Biochemist: The target is the MIP18 family-like domain-containing protein from Candidatus Magasanikbacteria.

Target sequence: MIARDTIIAEFKTIFDPEINLDIWTMGLIYEINIKNENEIHILMTYTTPMCPFGAQIKQQVAEKLTDLNFKKIDIEITFNPPWKPSDDLRIMLGI

Starting antibody Fv, numbered sequentially along each chain: VH: QVQLQQSGPELVRPGASVKMSCKASGYDFTKYEMHWVKQRPGQALEWIGMILPGEGVSTLNQKFRGKATLNVDKSSNTAYMQLSSLTSEDSAVYYCARLDSSKAYWGQGTTLTVSS VL: DIQMTQSPASLSASVGETVTITCRASENIINFLTWYQQKQGKSPQLLVYNAANLAEGVPSRFSGSGSGTQFSLKINSLQPEDFGGYFCQHTLFEPITFGGGTKLEVK

Structural biologist: All the structures and binding effects here are computed rather than measured.

Biochemist: Is heavy-chain S101T a favourable replacement?

Structural biologist: No, it is predicted to be strongly unfavourable. Ser101, in CDR-H3, hydrogen-bonds to the target's Glu18, and with threonine no reliable binding arrangement emerges. Threonine keeps the hydroxyl, so the size of the loss is hard to explain.

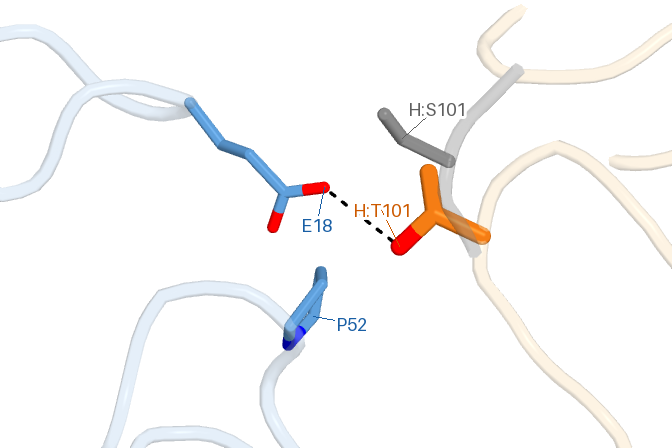
Heavy-chain S101T near target Glu18 and Pro52, with the old side chain gray, the new one orange and target residues blue. The close-ups each come from a single predicted structure, whose polar contacts are dashed; the text follows the consensus of the predictions, so the two can differ.

Biochemist: Is the light-chain F93N variant tighter or looser than the starting design?

Structural biologist: Much looser, by prediction, with no dependable placement. Phe93, in CDR-L3, lies against the target's Trp83, Lys84 and Pro85. A small, polar asparagine probably cannot cover that loop as a ring does.

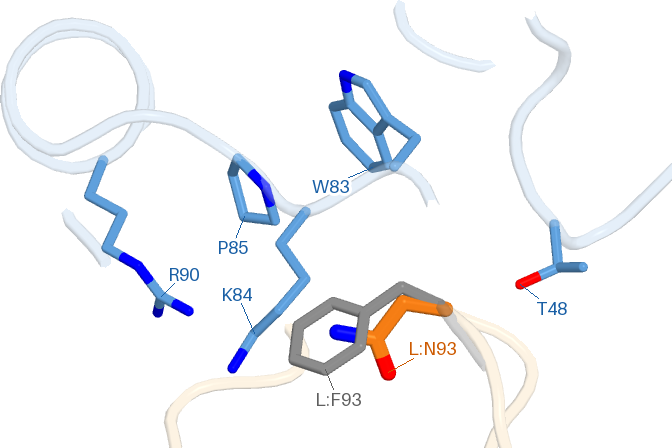
Light-chain F93N laid onto the earlier pose, near target Trp83, Lys84 and Pro85.

Biochemist: Would heavy-chain S101E hurt binding?

Structural biologist: Yes, it's predicted to hurt badly, leaving the complex uncertain. A carboxylate replaces the hydroxyl bonded to target Glu18, and the two negative charges may repel, although uncharged threonine also fails here.

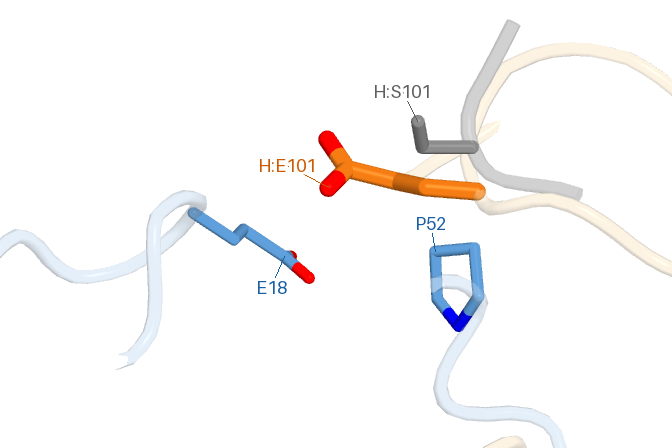
Heavy-chain S101E near target Glu18 and Pro52.

Biochemist: Does heavy-chain L52V improve binding?

Structural biologist: No, predicted binding is far worse, and the antibody has no clear placement. Leu52, in CDR-H2, touches the target's Tyr46 and Phe79. Valine is also hydrophobic, but may be too short to reach those rings.

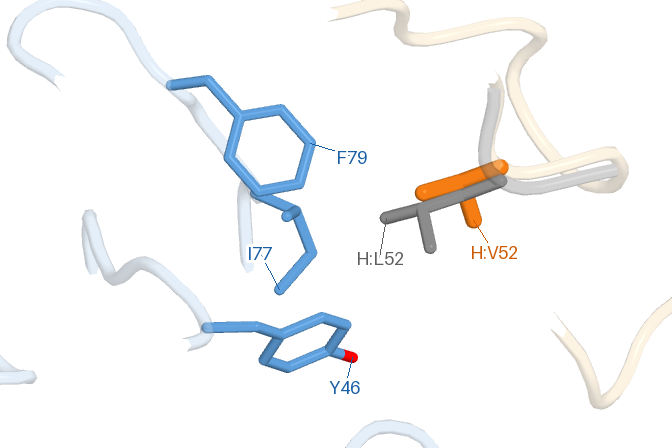
Heavy-chain L52V laid onto the earlier pose, near target Tyr46 and Phe79.

Biochemist: Is the variant with heavy-chain M50T and light-chain I30L a better binder?

Structural biologist: No, it's predicted to be far poorer, without a trustworthy structure. Heavy-chain Met50 originally meets target Phe79, and light-chain Ile30 meets target Leu93. Shortening the first or rebranching the second could spoil a hydrophobic fit, but we can't separate them.

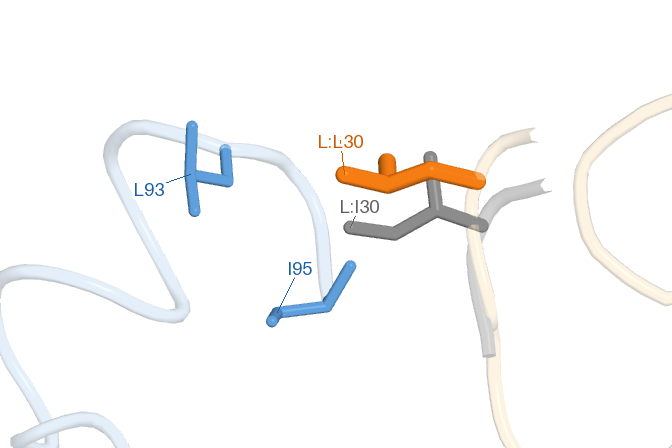
Light-chain I30L near target Leu93 and Ile95.

Biochemist: Are heavy-chain E55W and L99V favourable together?

Structural biologist: No, they are computed to be very unfavourable, and the arrangement is unresolved. Glu55, in CDR-H2, forms a salt bridge with target Lys58 and rests against target Ile77, while Leu99, in CDR-H3, only grazes the target's Met50. Losing the charge pair is a plausible cause, though this variant doesn't isolate it.

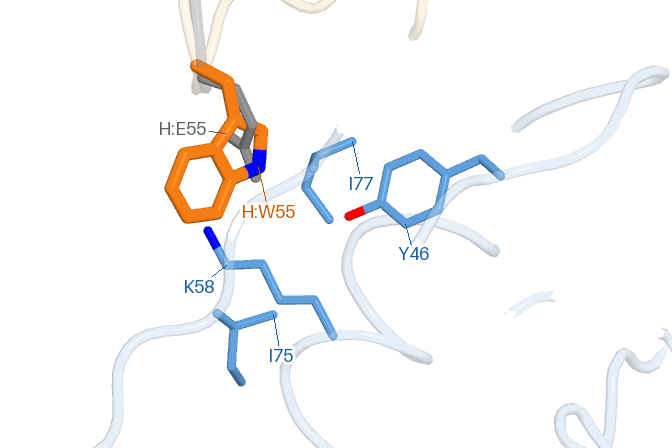
Heavy-chain E55W laid onto the earlier pose, near target Lys58 and Ile77.

Biochemist: Is the heavy-chain L52P variant tighter or looser?

Structural biologist: Far looser in the prediction, again without a credible complex. Like valine, proline lacks leucine's reach toward target Tyr46 and Phe79, and it may also distort the backbone of CDR-H2.

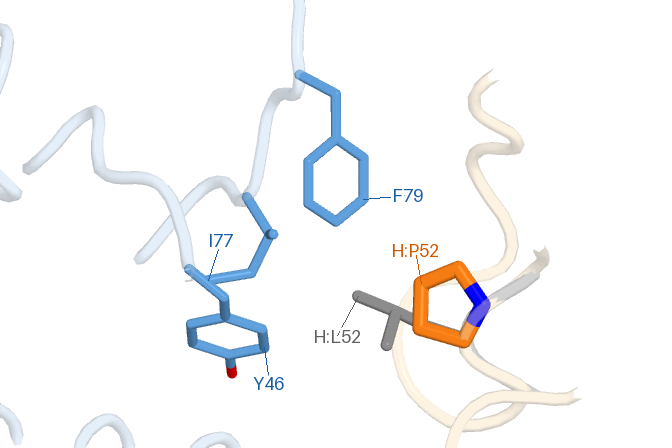
Heavy-chain L52P laid onto the earlier pose, near target Tyr46 and Phe79.

Biochemist: Would heavy-chain E33M hurt binding?

Structural biologist: No, it's predicted to help. Glu33, in CDR-H1, touches target Cys51 but has no salt bridge, whereas methionine reaches target Tyr46, Pro49 and Phe79. A flexible, uncharged side chain probably suits this nonpolar patch better.

Nearby, heavy-chain His35 gains a hydrogen bond to the backbone of target Pro49, heavy-chain Met50 meets that proline, and heavy-chain Leu99 settles against target Met50. Heavy-chain Leu52 loses target Phe79, and light-chain Ile30 loses target Leu93. This becomes the best design so far, so E33M carries forward.

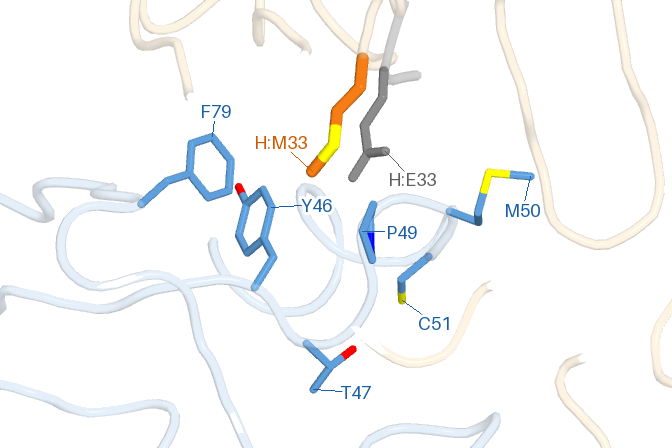
Heavy-chain E33M near target Tyr46, Pro49, Cys51 and Phe79.

Biochemist: Does light-chain Q89S improve on that?

Structural biologist: No, it's predicted to be roughly neutral and isn't kept. Gln89, in CDR-L3, only brushes target Met50, so little seems lost when serine makes no stable contact. Light-chain Ile30 regains target Leu93, without evident benefit.

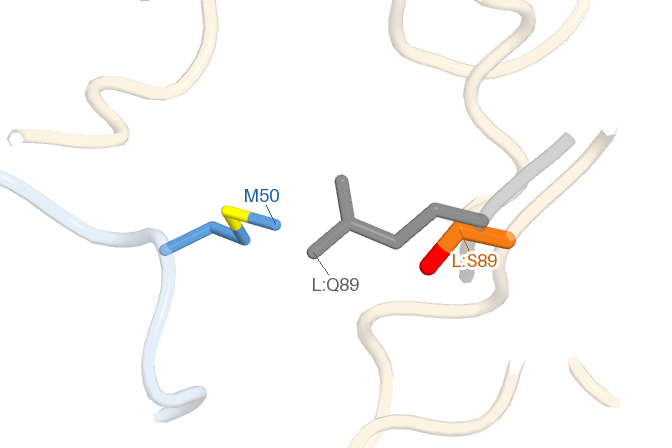
Light-chain Q89S near target Met50.

Biochemist: With Met33 now in the heavy chain, does heavy-chain S101T give a better binder?

Structural biologist: No, the two are predicted to be on par, so serine stays. Threonine retains the hydrogen bond to target Glu18 and adds packing against it. Heavy-chain Tyr32 and light-chain Ile30 also regain target Pro52 and Leu93, respectively. The same replacement is very damaging in the starting design, so perhaps Met33 makes the interface more tolerant.

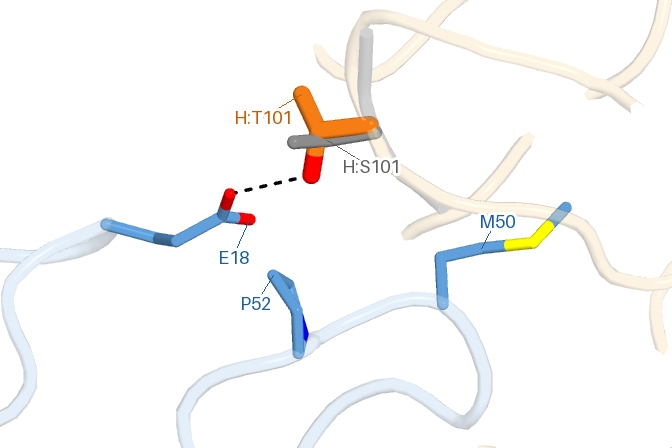
Heavy-chain S101T near target Glu18, Met50 and Pro52.

Biochemist: Is light-chain I96V favourable?

Structural biologist: It's computed to be neutral, and isn't retained. Ile96, in CDR-L3, sits against target Pro49, and valine touches both that proline and target Met50. A slightly smaller hydrophobic group apparently serves equally well.

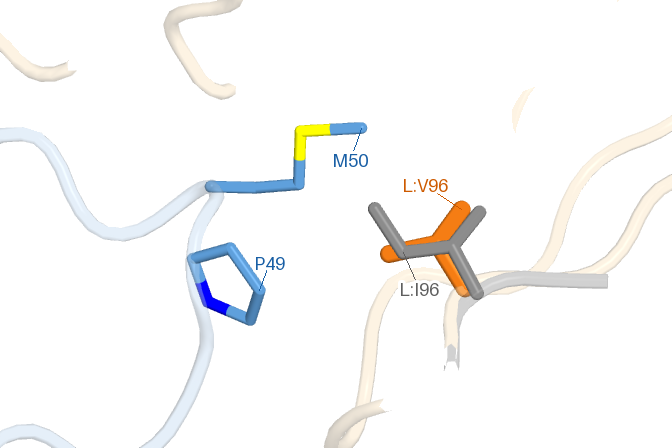
Light-chain I96V near target Pro49 and Met50.

Biochemist: Is the variant with heavy-chain L52M and light-chain L92Y tighter or looser than the best design so far?

Structural biologist: It's expected to be much looser, and its placement is unreliable. Heavy-chain Leu52 contacts target Tyr46, while light-chain Leu92 skims target Thr48, Pro49 and Trp83. Methionine changes the shape at one site and tyrosine adds bulk and a hydroxyl at the other, so either could be responsible.

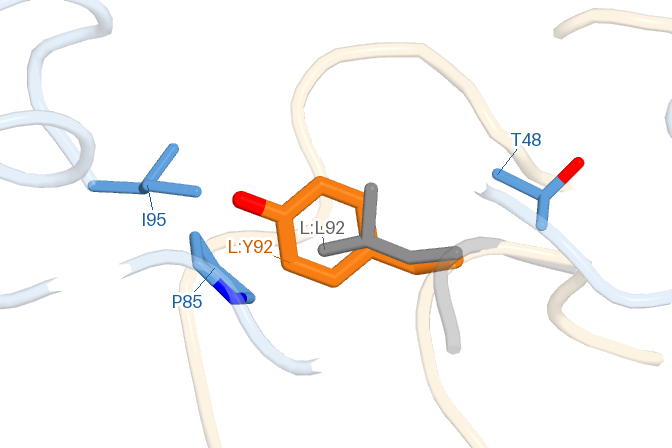
Light-chain L92Y laid onto the earlier pose, near target Thr48, Pro85 and Ile95.

Biochemist: Would light-chain F93Y together with I96L hurt binding?

Structural biologist: No, the pair is predicted to help. Tyr93 keeps phenylalanine's contacts with target Lys84 and Pro85, recovers target Trp83 and hydrogen-bonds to target Arg90. Position 96 shifts from target Pro49 to Thr48.

Elsewhere, light-chain Phe32 gains target Glu18 and Pro49, heavy-chain Met33 trades target Tyr46 for Cys51, and heavy-chain His35 loses target Pro49. A ring with a polar tip plausibly suits a loop next to an arginine, but neither replacement can take sole credit. Both carry forward in the new best design so far.

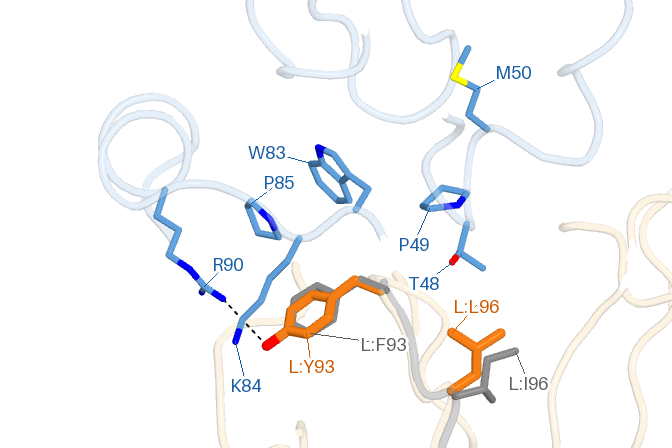
Light-chain F93Y and I96L near target Thr48, Pro49, Trp83, Lys84, Pro85 and Arg90.

Biochemist: Does light-chain E27Q improve binding?

Structural biologist: No, it makes predicted binding far worse. Glu27, in CDR-L1, forms a salt bridge with Arg90 on a target helix. Glutamine is about the same size and still hydrogen-bonds to that arginine, which suggests that the negative charge is what matters.

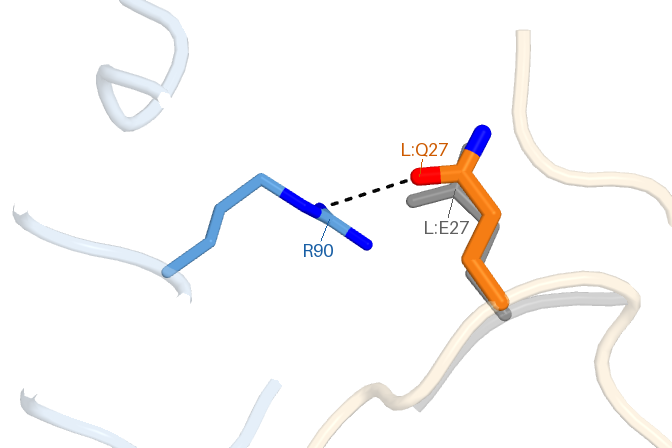
Light-chain E27Q near target Arg90.

Biochemist: Does heavy-chain E55W, without L99V, give a better binder?

Structural biologist: No, a much poorer one by prediction, with no convincing complex. This replacement is therefore damaging by itself here. Tryptophan might cover target Ile77, but it is bulky and cannot replace the salt bridge to target Lys58.

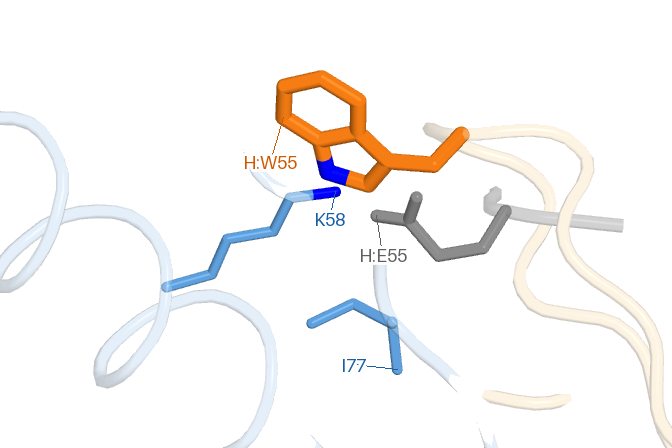
Heavy-chain E55W near target Lys58 and Ile77.

Biochemist: Is heavy-chain E55H favourable?

Structural biologist: No, it's predicted to be highly unfavourable, and the docking is again uncertain. Histidine is smaller and more polar than tryptophan, yet also fails. Both lack a negative charge to pair with target Lys58, which is the likely explanation.

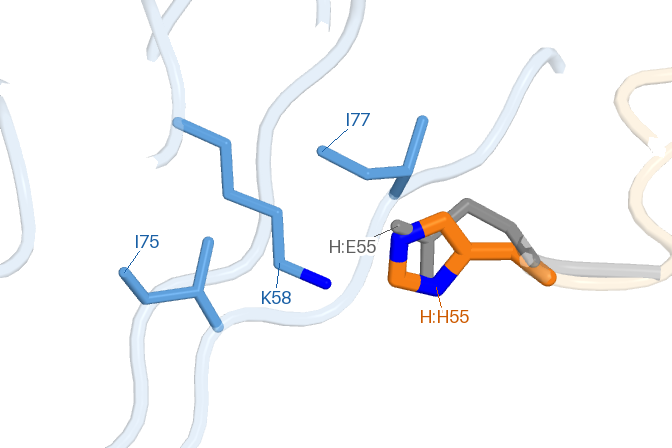
Heavy-chain E55H laid onto the earlier pose, near target Lys58 and Ile77.

Biochemist: Is the light-chain I30R variant tighter or looser?

Structural biologist: Looser, as modelled, so it isn't kept. Ile30, in CDR-L1, now rests against the target's terminal Ile95. Arginine preserves that contact and hydrogen-bonds to the backbone of target Leu93. Some packing appears elsewhere, including heavy-chain Met33 against target Tyr46, but light-chain Phe32 loses target Glu18 and Ile19. That loss, or the charge beside hydrophobic residues, may outweigh the gains.

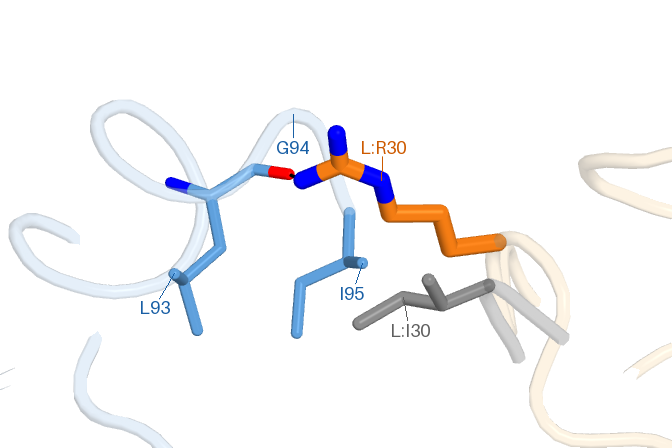
Light-chain I30R near target Leu93, Gly94 and Ile95.

Biochemist: Would light-chain L92F hurt binding?

Structural biologist: No, it should help, according to the prediction, and it is kept. Leu92, in CDR-L3, makes only glancing contact with target Thr48, Pro49, Trp83 and Ile95. Phenylalanine sits firmly against target Trp83, Pro85 and Ile95, probably filling hydrophobic space that leucine leaves open.

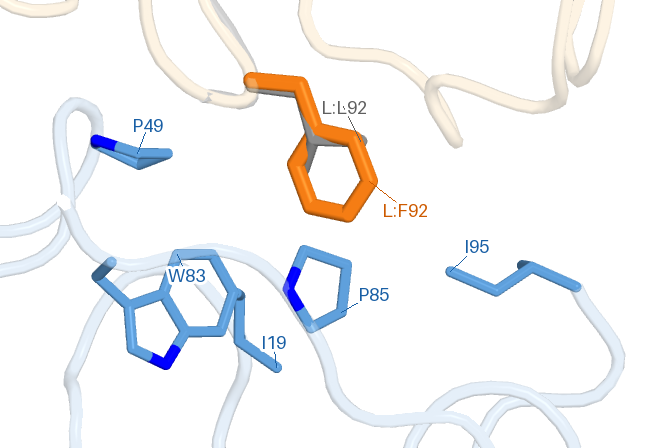
Light-chain L92F near target Trp83, Pro85 and Ile95.

Biochemist: Which design is best overall?

Structural biologist: That one, combining heavy-chain E33M with light-chain L92F, F93Y and I96L. It is predicted to bind far better than the start, with a confidently modelled interface.

Final sequence: VH: QVQLQQSGPELVRPGASVKMSCKASGYDFTKYMMHWVKQRPGQALEWIGMILPGEGVSTLNQKFRGKATLNVDKSSNTAYMQLSSLTSEDSAVYYCARLDSSKAYWGQGTTLTVSS VL: DIQMTQSPASLSASVGETVTITCRASENIINFLTWYQQKQGKSPQLLVYNAANLAEGVPSRFSGSGSGTQFSLKINSLQPEDFGGYFCQHTFYEPLTFGGGTKLEVK

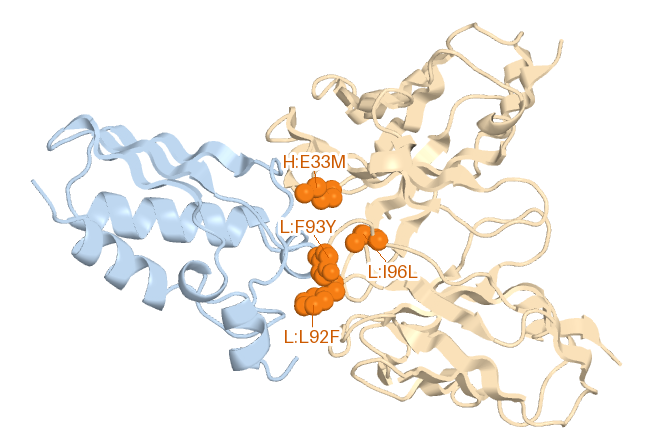
The final complex, with the target pale blue, the binder pale orange and side chains that differ from the start as orange spheres.

Biochemist: What does this target want from a binder?

Structural biologist: The predictions favour hydrophobic packing supported by two salt bridges: heavy-chain Glu55 to target Lys58, and light-chain Glu27 to target Arg90.

In the heavy chain, they favour methionine at 33 against target Cys51 and Phe79, and leucine at 52 against target Tyr46, with Val57 and Thr59 also covering that phenylalanine. In the light chain, they favour aromatic rings at 92 and 93 over the target's Trp83 to Pro85 loop. Tyr93's hydrogen bond to target Arg90 doesn't persist in the final model, so its ring looks the steadier contribution. Light-chain Ile30 covers target Ile95, Phe32 meets target Glu18, Ile19 and Pro49, and position 96 accepts aliphatic side chains.

They argue against removing either salt bridge's negative charge, shortening heavy-chain Leu52, putting a small polar residue at light-chain 93, or introducing charge at heavy-chain 101 or light-chain 30.